Researcher: Which surface of the target does this binder cover? The target is a SiaC family regulatory phosphoprotein domain-containing protein from Bacteroidota, and the binder is a 63-residue minibinder.
Target sequence: MQNLFIEGTDTTPLIDFYTNGKLLIKGRSLPEDVHKFYEPVFYWIKKLEAETVKFDVKMEYINTSSTKKILNLLIELENNTNIKNIEINWFYEDDDFDMLDLGEMYEINLERSTFTLIETVDLF
Starting binder: QRSRARRGETEEEREERLLPAHGRLIYIFRHDDDDDDDDDEENDRMIRFIERNFFAYMRARAQ

The predicted pose of the binder on its target:
């Protein structure tokens, strides 16, 4: 299995995933076809064999359809039995109350991930 | 220690903030018609999952 890299655009996030478990998603998510954009991301996560994952989530904006996909992606990480330790770092700007609230809702729905909310001033 | 995003927020104020956020998340799964990958049964299962987790979260805090 190889690293997964998808270049970001104005409407789709950067995906920068390493087979050693270092994962990054960054930018804005409002793809025209949310299923088509995220399908390779889910397939990659299902095959990951790293024992420890550190997933940095640096989203500027997440539309409603992407909100469903990203929660399901985090749950897919928890369903991968190869991964023993999951660290999720949810970055949000200090005035982005919607992103903070979403992160807290995601945290409530994760069962074994260490979920850290990280306030920042200059994320983008 | 997890950061409190709204400085000075009491635990009761946080719960009042999170209740509408939970409702918005449920609404998204119930009403966002992304037809290719999100069938009604999967959304229903996710709604039940999200509701169960939020209930467990609120119940643990009431004790």
């Amino acid at each position: 299995m190889q690293n997964l890299f998808i270049e970001g655009t104005d409407t789709t996030p950067l995906i920068d995933f390493y087979t050693n478990g270092k994962l990054l998603i960054k930018g804005r998510s409002l793809p025209e076809d949310v299923h088509k954009f995220y399908e390779p991301v889910f397939y990659w996560i299902k095959k990951l064999e790293a024992e420890t994952v550190k997933f940095d989530v640096k989203m500027e904006y997440i539309n409603t359809s992407s909100t469903k996909k990203i929660l399901n992606l985090l749950i897919e990480l928890e369903n991968n039995t190869n991964i023993k330790n999951i660290e999720i770092n949810w970055f949000y700007e200090d005035d982005d109350f919607d992103m903070l609230d979403l992160g807290e809702m995601y945290e409530i729905n994760l069962e074994r991930s260490t979920f850290t909310l990280i306030e920042t001033v200059d994320l983008f | 220690q997890r950061s409190r995003a709204r400085r000075g927020e009491t635990e009761e104020e946080r719960e009042e903030r999170l209740l509408p956020a939970h409702g918005r998340l449920i609404y998204i799964f119930r009403h966002d018609d992304d037809d290719d990958d999100d069938d009604d049964e999967e959304n229903d299962r996710m709604i039940r999952f999200i509701e169960r987790n939020f209930f467990a979260y609120m119940r643990a805090r009431a004790q």

Modeller: It covers a mostly helical face. On the target, Leu71, Ile75, Met105 and Ile108 offer greasy surface, Asp101 and Glu104 form an acidic patch, and Lys68 adds a positive charge. The binder lays two helices across it. Arg14, Arg17 and Arg24 of its helix 1 pair with the acids, while Met46, Phe49, Ile50 and Phe54 of its helix 2 cover greasy ground. All of this is modelled, and each outcome below is a computed shift in binding, not one observed in an experiment.

Researcher: How is the thermodynamic favourability of binding affected by replacing alanine 5 to tyrosine, leucine 25 to isoleucine and phenylalanine 49 to isoleucine? In the binder, loop residue Ala5 has no lasting contact, Leu25 in helix 1 grazes the target's Thr67, Met105 and Asn109, and Phe49 in helix 2 lies against its Ile75 and Asn109.

Modeller: It is predicted to go down, by a large margin, so the starting design remains the incumbent. Binder Ile25 shifts to the target's Tyr106, and Ile49 only brushes Asn109. Binder Met46 loses Leu71 and Ile75, and Ile50 loses Leu71. Isoleucine lacks the broad ring of phenylalanine, which may leave that patch poorly covered, though the three replacements aren't separated.

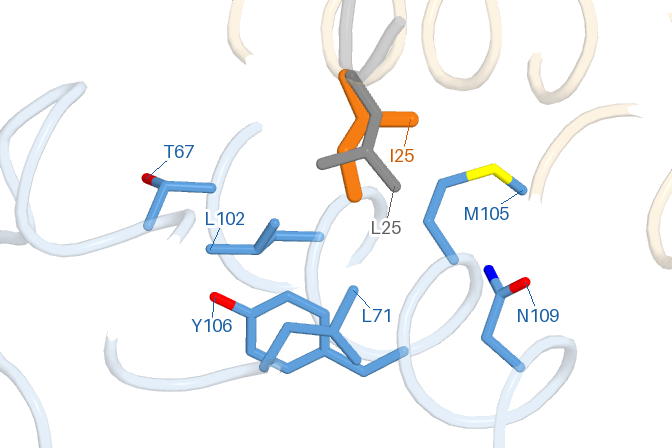
Leucine 25 to isoleucine, with the old side chain gray, the new one orange and target residues including Met105, Tyr106 and Asn109 blue. Dashes in these pictures mark polar contacts in a single prediction; only those that persist from model to model count as bonds in the text.

Researcher: Indicate whether serine 3 to isoleucine, proline 20 to arginine and aspartate 37 to glycine raise, lower or preserve binding to the target. Binder Ser3, in the N-terminal loop, just reaches the target's Leu117. Pro20 in helix 1 and Asp37 in the loop between the helices touch nothing steadily.

Modeller: Together they are predicted to raise it plainly, and this variant becomes the incumbent. Binder Ile3 now rests against the target's Glu104 and Ile108, while positions 20 and 37 stay free of contact. Binder Arg6 leaves Phe97 and forms salt bridges with Asp101 and Glu104, as Arg14 gives up its own with Glu104. A greasy side chain beside Ile108 is a plausible contributor, but the trio shares the credit.

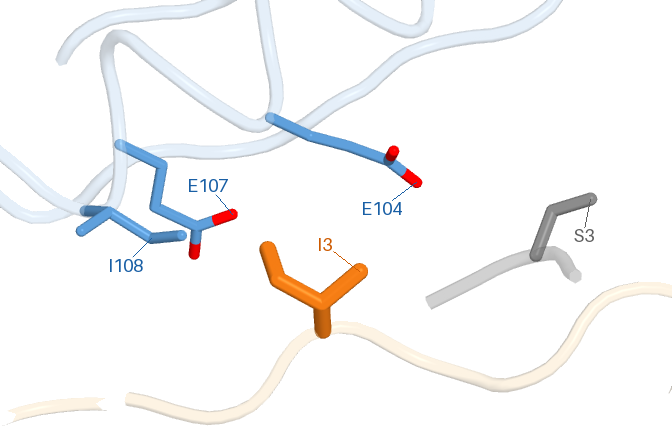
Serine 3 to isoleucine, with the old binder laid onto the new pose, near target residues Glu104, Glu107 and Ile108.

Researcher: Is binding worse or better with tyrosine 27 to aspartate, aspartate 32 to histidine and asparagine 53 to arginine? Binder Tyr27 has no lasting contact. Loop residue Asp32 meets the target's Thr64, Ser65 and Lys68, with a salt bridge to the lysine, and Asn53 in helix 2 lies against Ile108 and Asn109.

Modeller: Neither; predicted binding is about the same, and the incumbent stands. Binder His32 loses all its contacts, whereas Arg53 gains a salt bridge to the target's Glu111 and hydrogen bonds to the backbone of Ile108 and Leu110. Arginine's positive charge suits Glu111, yet no net gain is forecast. Whether the loss at 32 cancels it can't be told.

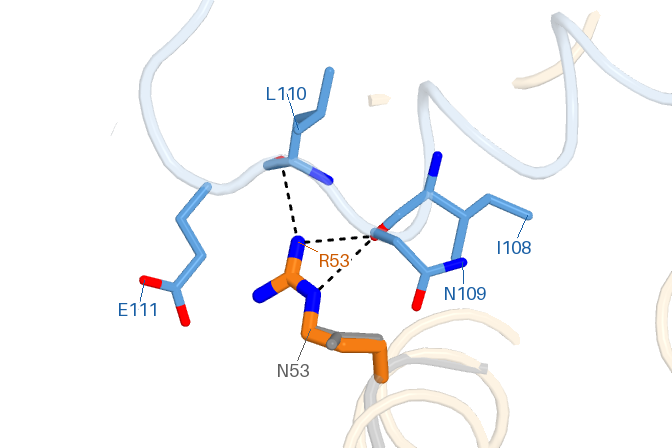
Asparagine 53 to arginine, near target residues Ile108, Asn109, Leu110 and Glu111.

Researcher: I'm planning to introduce arginine 17 to lysine, phenylalanine 49 to histidine and asparagine 53 to leucine. What happens to binding? In the incumbent, binder Arg17 has a salt bridge with the target's Glu104, Phe49 covers Ile75 and Asn109, and Asn53 sits on Ile108 and Asn109.

Modeller: Binding is predicted to decrease sharply, and the variant is dropped. Binder Lys17 pairs with Asp101 instead, His49 keeps Ile75 and bonds to the backbone of Asn109, and Leu53 leans on Asn109 and Glu111. Meanwhile binder Arg6 and Arg24 both lose their salt bridges to Asp101. That weaker charge pairing may explain part of the drop, whichever replacement causes it.

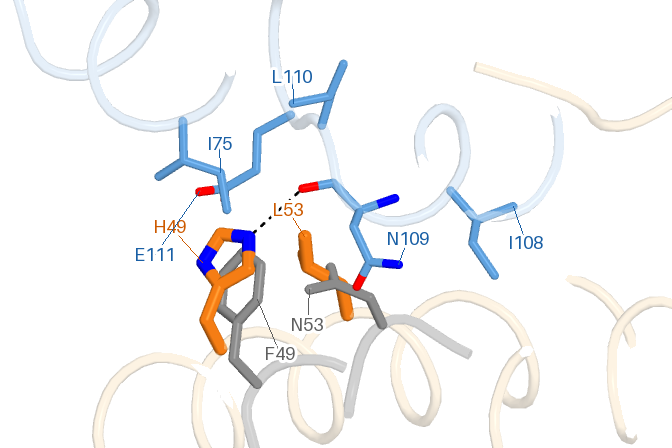
Asparagine 53 to leucine and phenylalanine 49 to histidine, near target residues Ile75, Ile108, Asn109 and Glu111.

Researcher: How does the favourability of binding respond to glutamine 1 to arginine, isoleucine 28 to valine and phenylalanine 49 to tyrosine? Binder Gln1 lies on the target's Glu107 and bonds to the backbone of Ser113, Ile28 in helix 1 touches Thr64 and Lys68, and Phe49 is as before.

Modeller: It is predicted to be unaffected, so the incumbent stays. Binder Arg1 loses its contacts, Val28 holds Thr64 and Lys68 and adds Thr67, and Tyr49 keeps Ile75 and Asn109 while gaining a hydrogen bond to the latter's backbone. Tyrosine retains the aromatic ring, which probably helps it fit here.

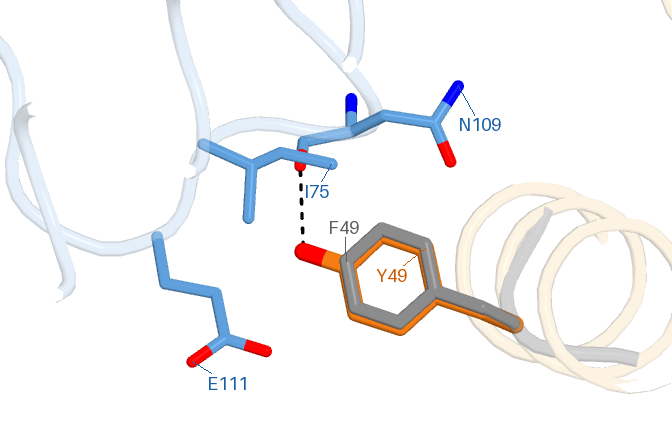
Phenylalanine 49 to tyrosine, near target residues Ile75, Asn109 and Glu111.

Researcher: Do isoleucine 3 to threonine, arginine 6 to proline and leucine 25 to glycine raise, lower or preserve binding? Binder Ile3 rests on the target's Glu104 and Ile108, Arg6 touches Leu100 and pairs with Asp101 and Glu104, and Leu25 skims Thr67, Leu102, Met105 and Asn109.

Modeller: They are predicted to lower it, and by a lot; the incumbent is kept. The model finds no dependable placement for this variant, so there are no new contacts to read. Threonine and glycine both offer less greasy surface than the residues they replace, which may contribute, but nothing here separates the three.

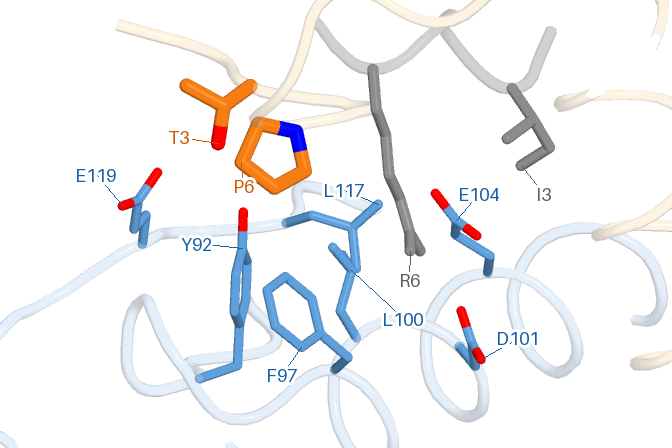
Arginine 6 to proline and isoleucine 3 to threonine, with the variant laid onto the earlier design's pose, near target residues Phe97, Leu100, Asp101 and Glu104.

Researcher: Is binding better or worse with arginine 4 to glutamine, aspartate 32 to asparagine and asparagine 53 to aspartate? Binder Arg4 glances against the target's Glu104, Asp32 holds Thr64, Ser65 and Lys68, and Asn53 covers Ile108 and Asn109.

Modeller: Much worse, according to the prediction, so nothing carries forward. Again the variant has no trustworthy pose, and its contacts can't be described. One possible factor is binder Asp53, which would bring a negative charge into the neighbourhood of the target's Glu111.

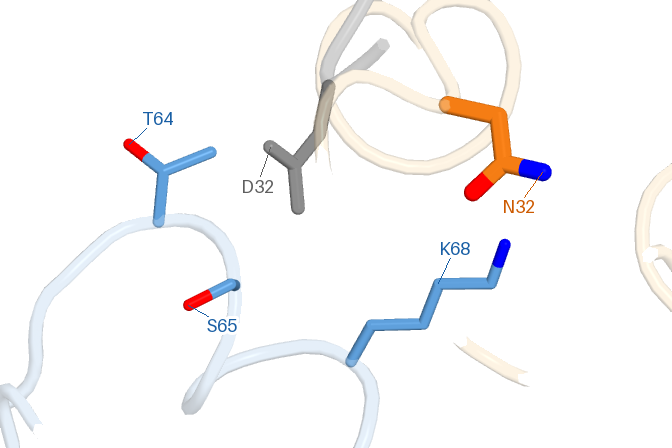
Aspartate 32 to asparagine, near target residues Thr64, Ser65 and Lys68.

Researcher: Suppose I introduce isoleucine 28 to aspartate, isoleucine 50 to tyrosine and tyrosine 57 to phenylalanine. What happens to binding? Binder Ile28 touches the target's Thr64 and Lys68, Ile50 in helix 2 sits on Leu71 and Asn109, and Tyr57, further along that helix, meets Ile108.

Modeller: A large decrease is predicted, and the incumbent is unchanged. No reliable arrangement emerges for this variant either. Tyrosine is bulkier than isoleucine and may fit poorly beside the target's Leu71, but the contacts can't confirm that or assign the blame.

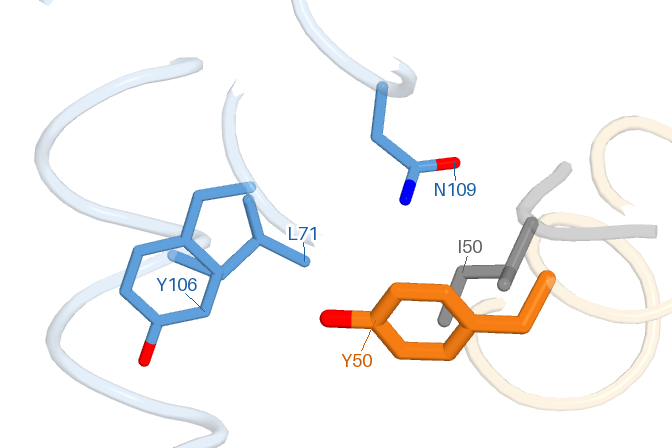
Isoleucine 50 to tyrosine, near target residues Leu71, Tyr106 and Asn109.

Researcher: How is the favourability of binding affected by glutamine 1 to serine, arginine 6 to phenylalanine and phenylalanine 29 to tyrosine? Binder Gln1 contacts the target's Glu107 and Ser113 backbone, Arg6 contacts Leu100, Asp101 and Glu104, and Phe29 in helix 1 lies on Lys68 and Leu71.

Modeller: No real change is predicted, and the incumbent remains. Binder Ser1 touches nothing steadily. Phe6 gives up both salt bridges and settles on the target's Phe97 and Leu100, while Tyr29 keeps its contacts and adds hydrogen bonds to Asn72 and the backbone of Lys68. At position 6, greasy contact may be making up for the lost charge pairing.

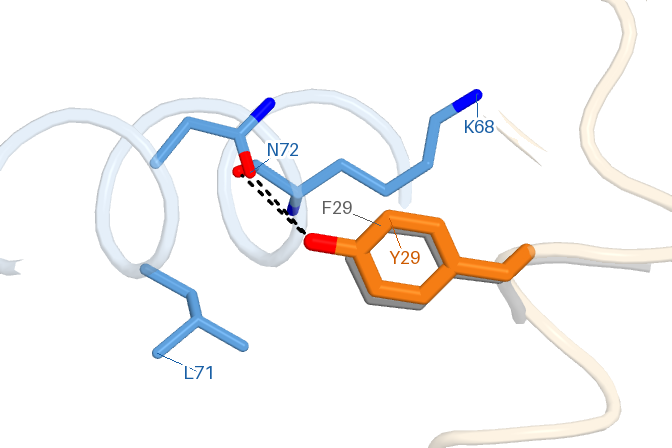
Phenylalanine 29 to tyrosine, near target residues Lys68, Leu71 and Asn72.

Researcher: Indicate whether aspartate 32 to tyrosine, glycine 37 to tyrosine and asparagine 53 to methionine raise, lower or preserve binding. Binder Asp32 still engages the target's Thr64, Ser65 and Lys68, Gly37 is free of contact, and Asn53 covers Ile108 and Asn109.

Modeller: They are predicted to lower it plainly, so the incumbent holds. Binder Tyr32 keeps Thr64 and makes a backbone hydrogen bond to Lys68, Tyr37 finds no partner, and Met53 adds Glu111 to its contacts. Elsewhere, binder Met46 and Ile50 both come away from the target's Leu71, and that lost greasy contact may be part of the cost.

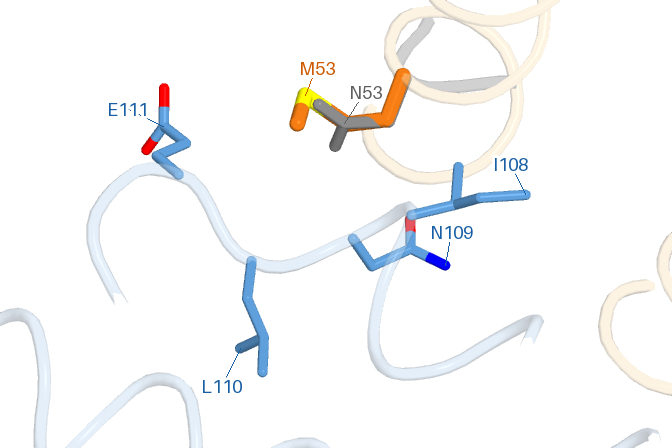
Asparagine 53 to methionine, near target residues Ile108, Asn109, Leu110 and Glu111.

Researcher: Is binding worse or better with phenylalanine 29 to histidine, aspartate 36 to glutamate and phenylalanine 49 to tyrosine? Binder Phe29 lies on the target's Lys68 and Leu71, loop residue Asp36 has a salt bridge with Lys68, and Phe49 covers Ile75 and Asn109.

Modeller: Neither; it is predicted to stay level, and the incumbent stands. Binder His29 keeps only Lys68, and Glu36 loses its salt bridge. Tyr49 holds its ground, reaches the target's Glu111 and bonds to the backbone of Asn109, while binder Arg52 and Asn53 also engage Glu111. Gains there may balance losses around Lys68.

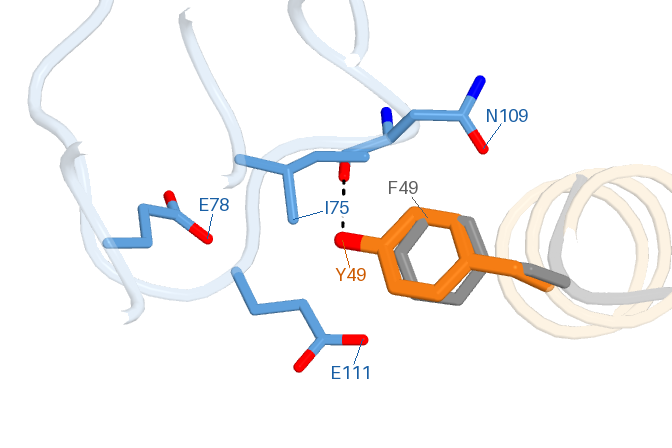
Phenylalanine 49 to tyrosine, near target residues Ile75, Glu78, Asn109 and Glu111.

Researcher: I'm considering arginine 2 to leucine, aspartate 32 to histidine and phenylalanine 49 to tyrosine. What happens to binding? Binder Arg2 has no lasting contact, Asp32 has its salt bridge to the target's Lys68, and Phe49 its place on Ile75 and Asn109.

Modeller: Binding is predicted to increase plainly, and this variant is the new incumbent. Binder Leu2 and His32 touch nothing steadily. Tyr49 again meets the target's Ile75, Asn109 and Glu111 and bonds to the Asn109 backbone, and binder Asn53 gains a hydrogen bond to Glu111. Histidine 32 and tyrosine 49 each appear above without a gain, so the contacts don't fully explain this one.

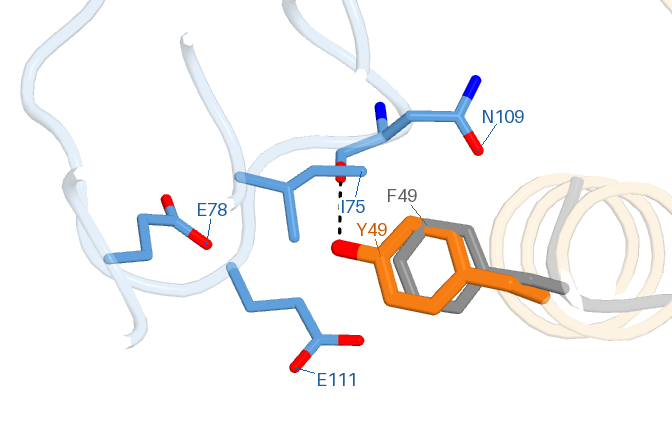
Phenylalanine 49 to tyrosine, near target residues Ile75, Glu78, Asn109 and Glu111.

Researcher: From this incumbent, how do glutamine 1 to serine, histidine 22 to arginine and aspartate 36 to glutamate affect the favourability of binding? Binder Gln1 lies on the target's Glu107, His22 in helix 1 grazes Met105, and Asp36 pairs with Lys68.

Modeller: It is predicted to be unaffected, and the incumbent stays. Binder Ser1 and Arg22 make only glancing contact. Glu36 keeps the salt bridge to the target's Lys68, touches Ser65 and makes a backbone hydrogen bond to His35. Glutamate preserves the negative charge, which probably lets it stand in for aspartate.

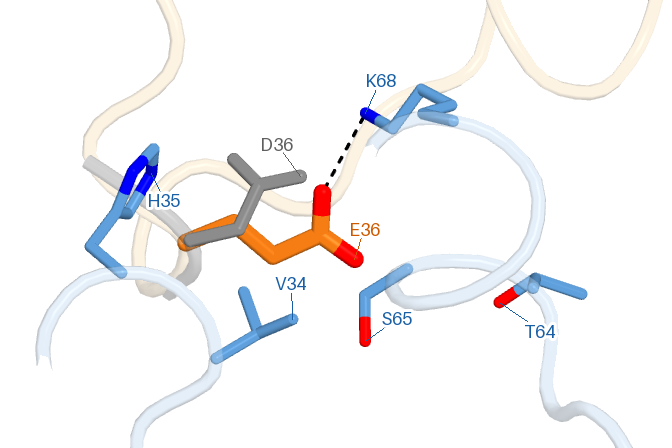
Aspartate 36 to glutamate, near target residues His35, Thr64, Ser65 and Lys68.

Researcher: Do histidine 22 to arginine, glycine 23 to arginine and aspartate 36 to glutamate raise, lower or preserve binding? Binder His22 and Asp36 are as just described, and Gly23, also in helix 1, has no lasting contact.

Modeller: They are predicted to lower it greatly, so the incumbent is kept. Binder Arg22 and Arg23 find no steady partner, and Glu36 keeps its salt bridge. Arg24, however, loses its own with the target's Asp101 and turns to Met105. The other two replacements are also in the previous, level variant, so suspicion falls on arginine 23, whose bulk may disturb its neighbour.

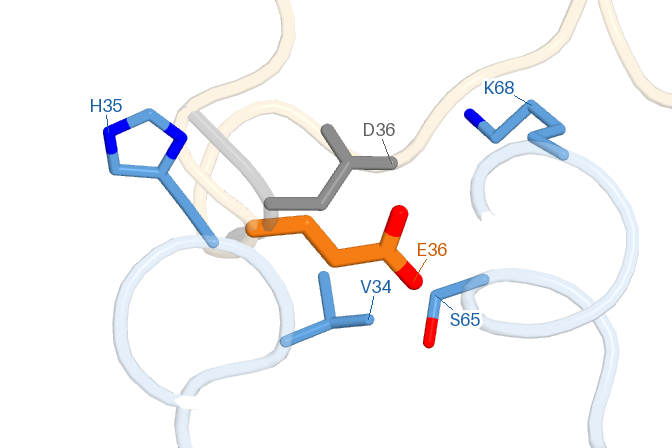
Aspartate 36 to glutamate, near target residues Val34, His35, Ser65 and Lys68.

Researcher: Is binding better or worse with glutamate 16 to alanine, histidine 22 to arginine and arginine 45 to glutamate? Binder Glu16 in helix 1 and Arg45 in helix 2 have no steady contact, and His22 grazes the target's Met105.

Modeller: Far worse, by prediction, and the incumbent stands. None of the three new side chains gains a firm contact. Binder Met46 loses the target's Leu71 and Asn72, and Ile50 loses Leu71. Arginine 22 is tolerated in an earlier variant, so the other two look more suspect, but the contacts don't show why.

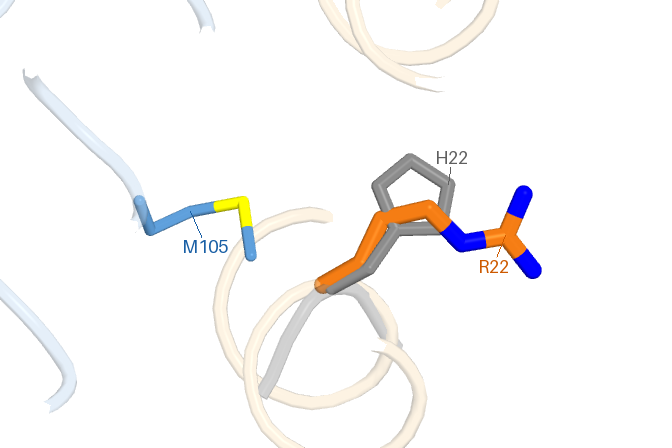
Histidine 22 to arginine, near target residue Met105.

Researcher: If I introduce alanine 21 to methionine, aspartate 36 to asparagine and phenylalanine 54 to lysine, what happens to binding? Binder Ala21 in helix 1 rests on the target's Met105, Asp36 pairs with Lys68, and Phe54 in helix 2 covers Ile108.

Modeller: Binding is predicted to decrease sharply, and the incumbent is retained. Binder Met21 gains Asp101 and Glu104 beside Met105, but Asn36 and Lys54 lose their contacts. Putting a charged lysine in place of an aromatic ring beside greasy Ile108 is a likely liability, though its share isn't isolated.

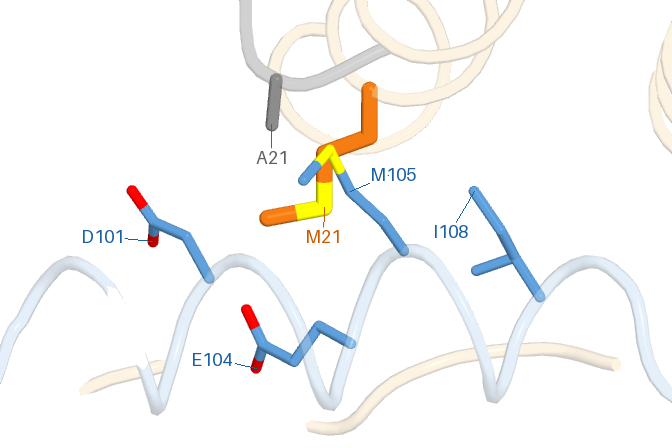
Alanine 21 to methionine, near target residues Asp101, Glu104, Met105 and Ile108.

Researcher: Which design is best overall, then?

Modeller: The incumbent, carrying leucine 2, isoleucine 3, arginine 20, histidine 32, glycine 37 and tyrosine 49. It is predicted to bind better than the start, with a confident modelled interface.
Final binder: QLIRARRGETEEEREERLLRAHGRLIYIFRHHDDDDGDDDEENDRMIRYIERNFFAYMRARAQ

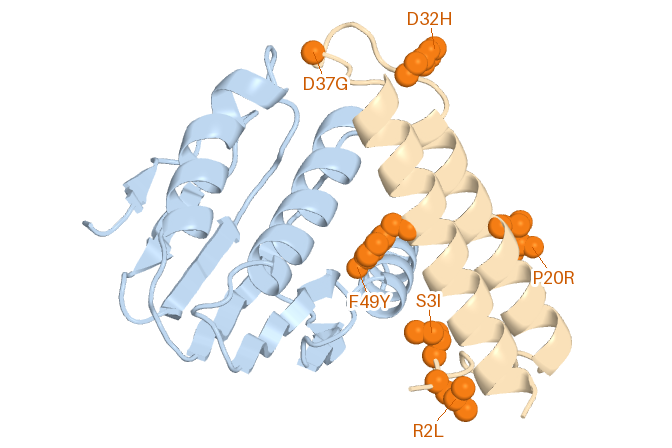
The whole final complex, target pale blue and binder pale orange, with side chains that differ from the start as orange spheres.

Researcher: What does this target want from a binder?

Modeller: The predictions favor a greasy helix 2: Met46, Ile50, Phe54 and Tyr57 against the target's Leu71, Ile75 and Ile108, with an aromatic at 49. Tyrosine or phenylalanine serves there, while isoleucine and histidine appear only in variants that fall sharply. In helix 1, position 28 accepts isoleucine or valine, and 29 accepts phenylalanine, tyrosine or histidine. Isoleucine 3 belongs to a gain.

Opposite the target's Asp101 and Glu104, positive charge at 17 and 24 looks useful; at 6, phenylalanine also holds level. Near Lys68, an acid at 36 seems sensible, but the one at 32 is dispensable, since histidine there is tolerated. At 53, asparagine or arginine holds up, whereas leucine, aspartate and methionine all accompany losses.

What to avoid is a charge in the greasy patches, as with lysine 54, and probably bulk at glycine 23. Leucine 25 is also best left alone. Because replacements come in threes, these are leanings rather than rules.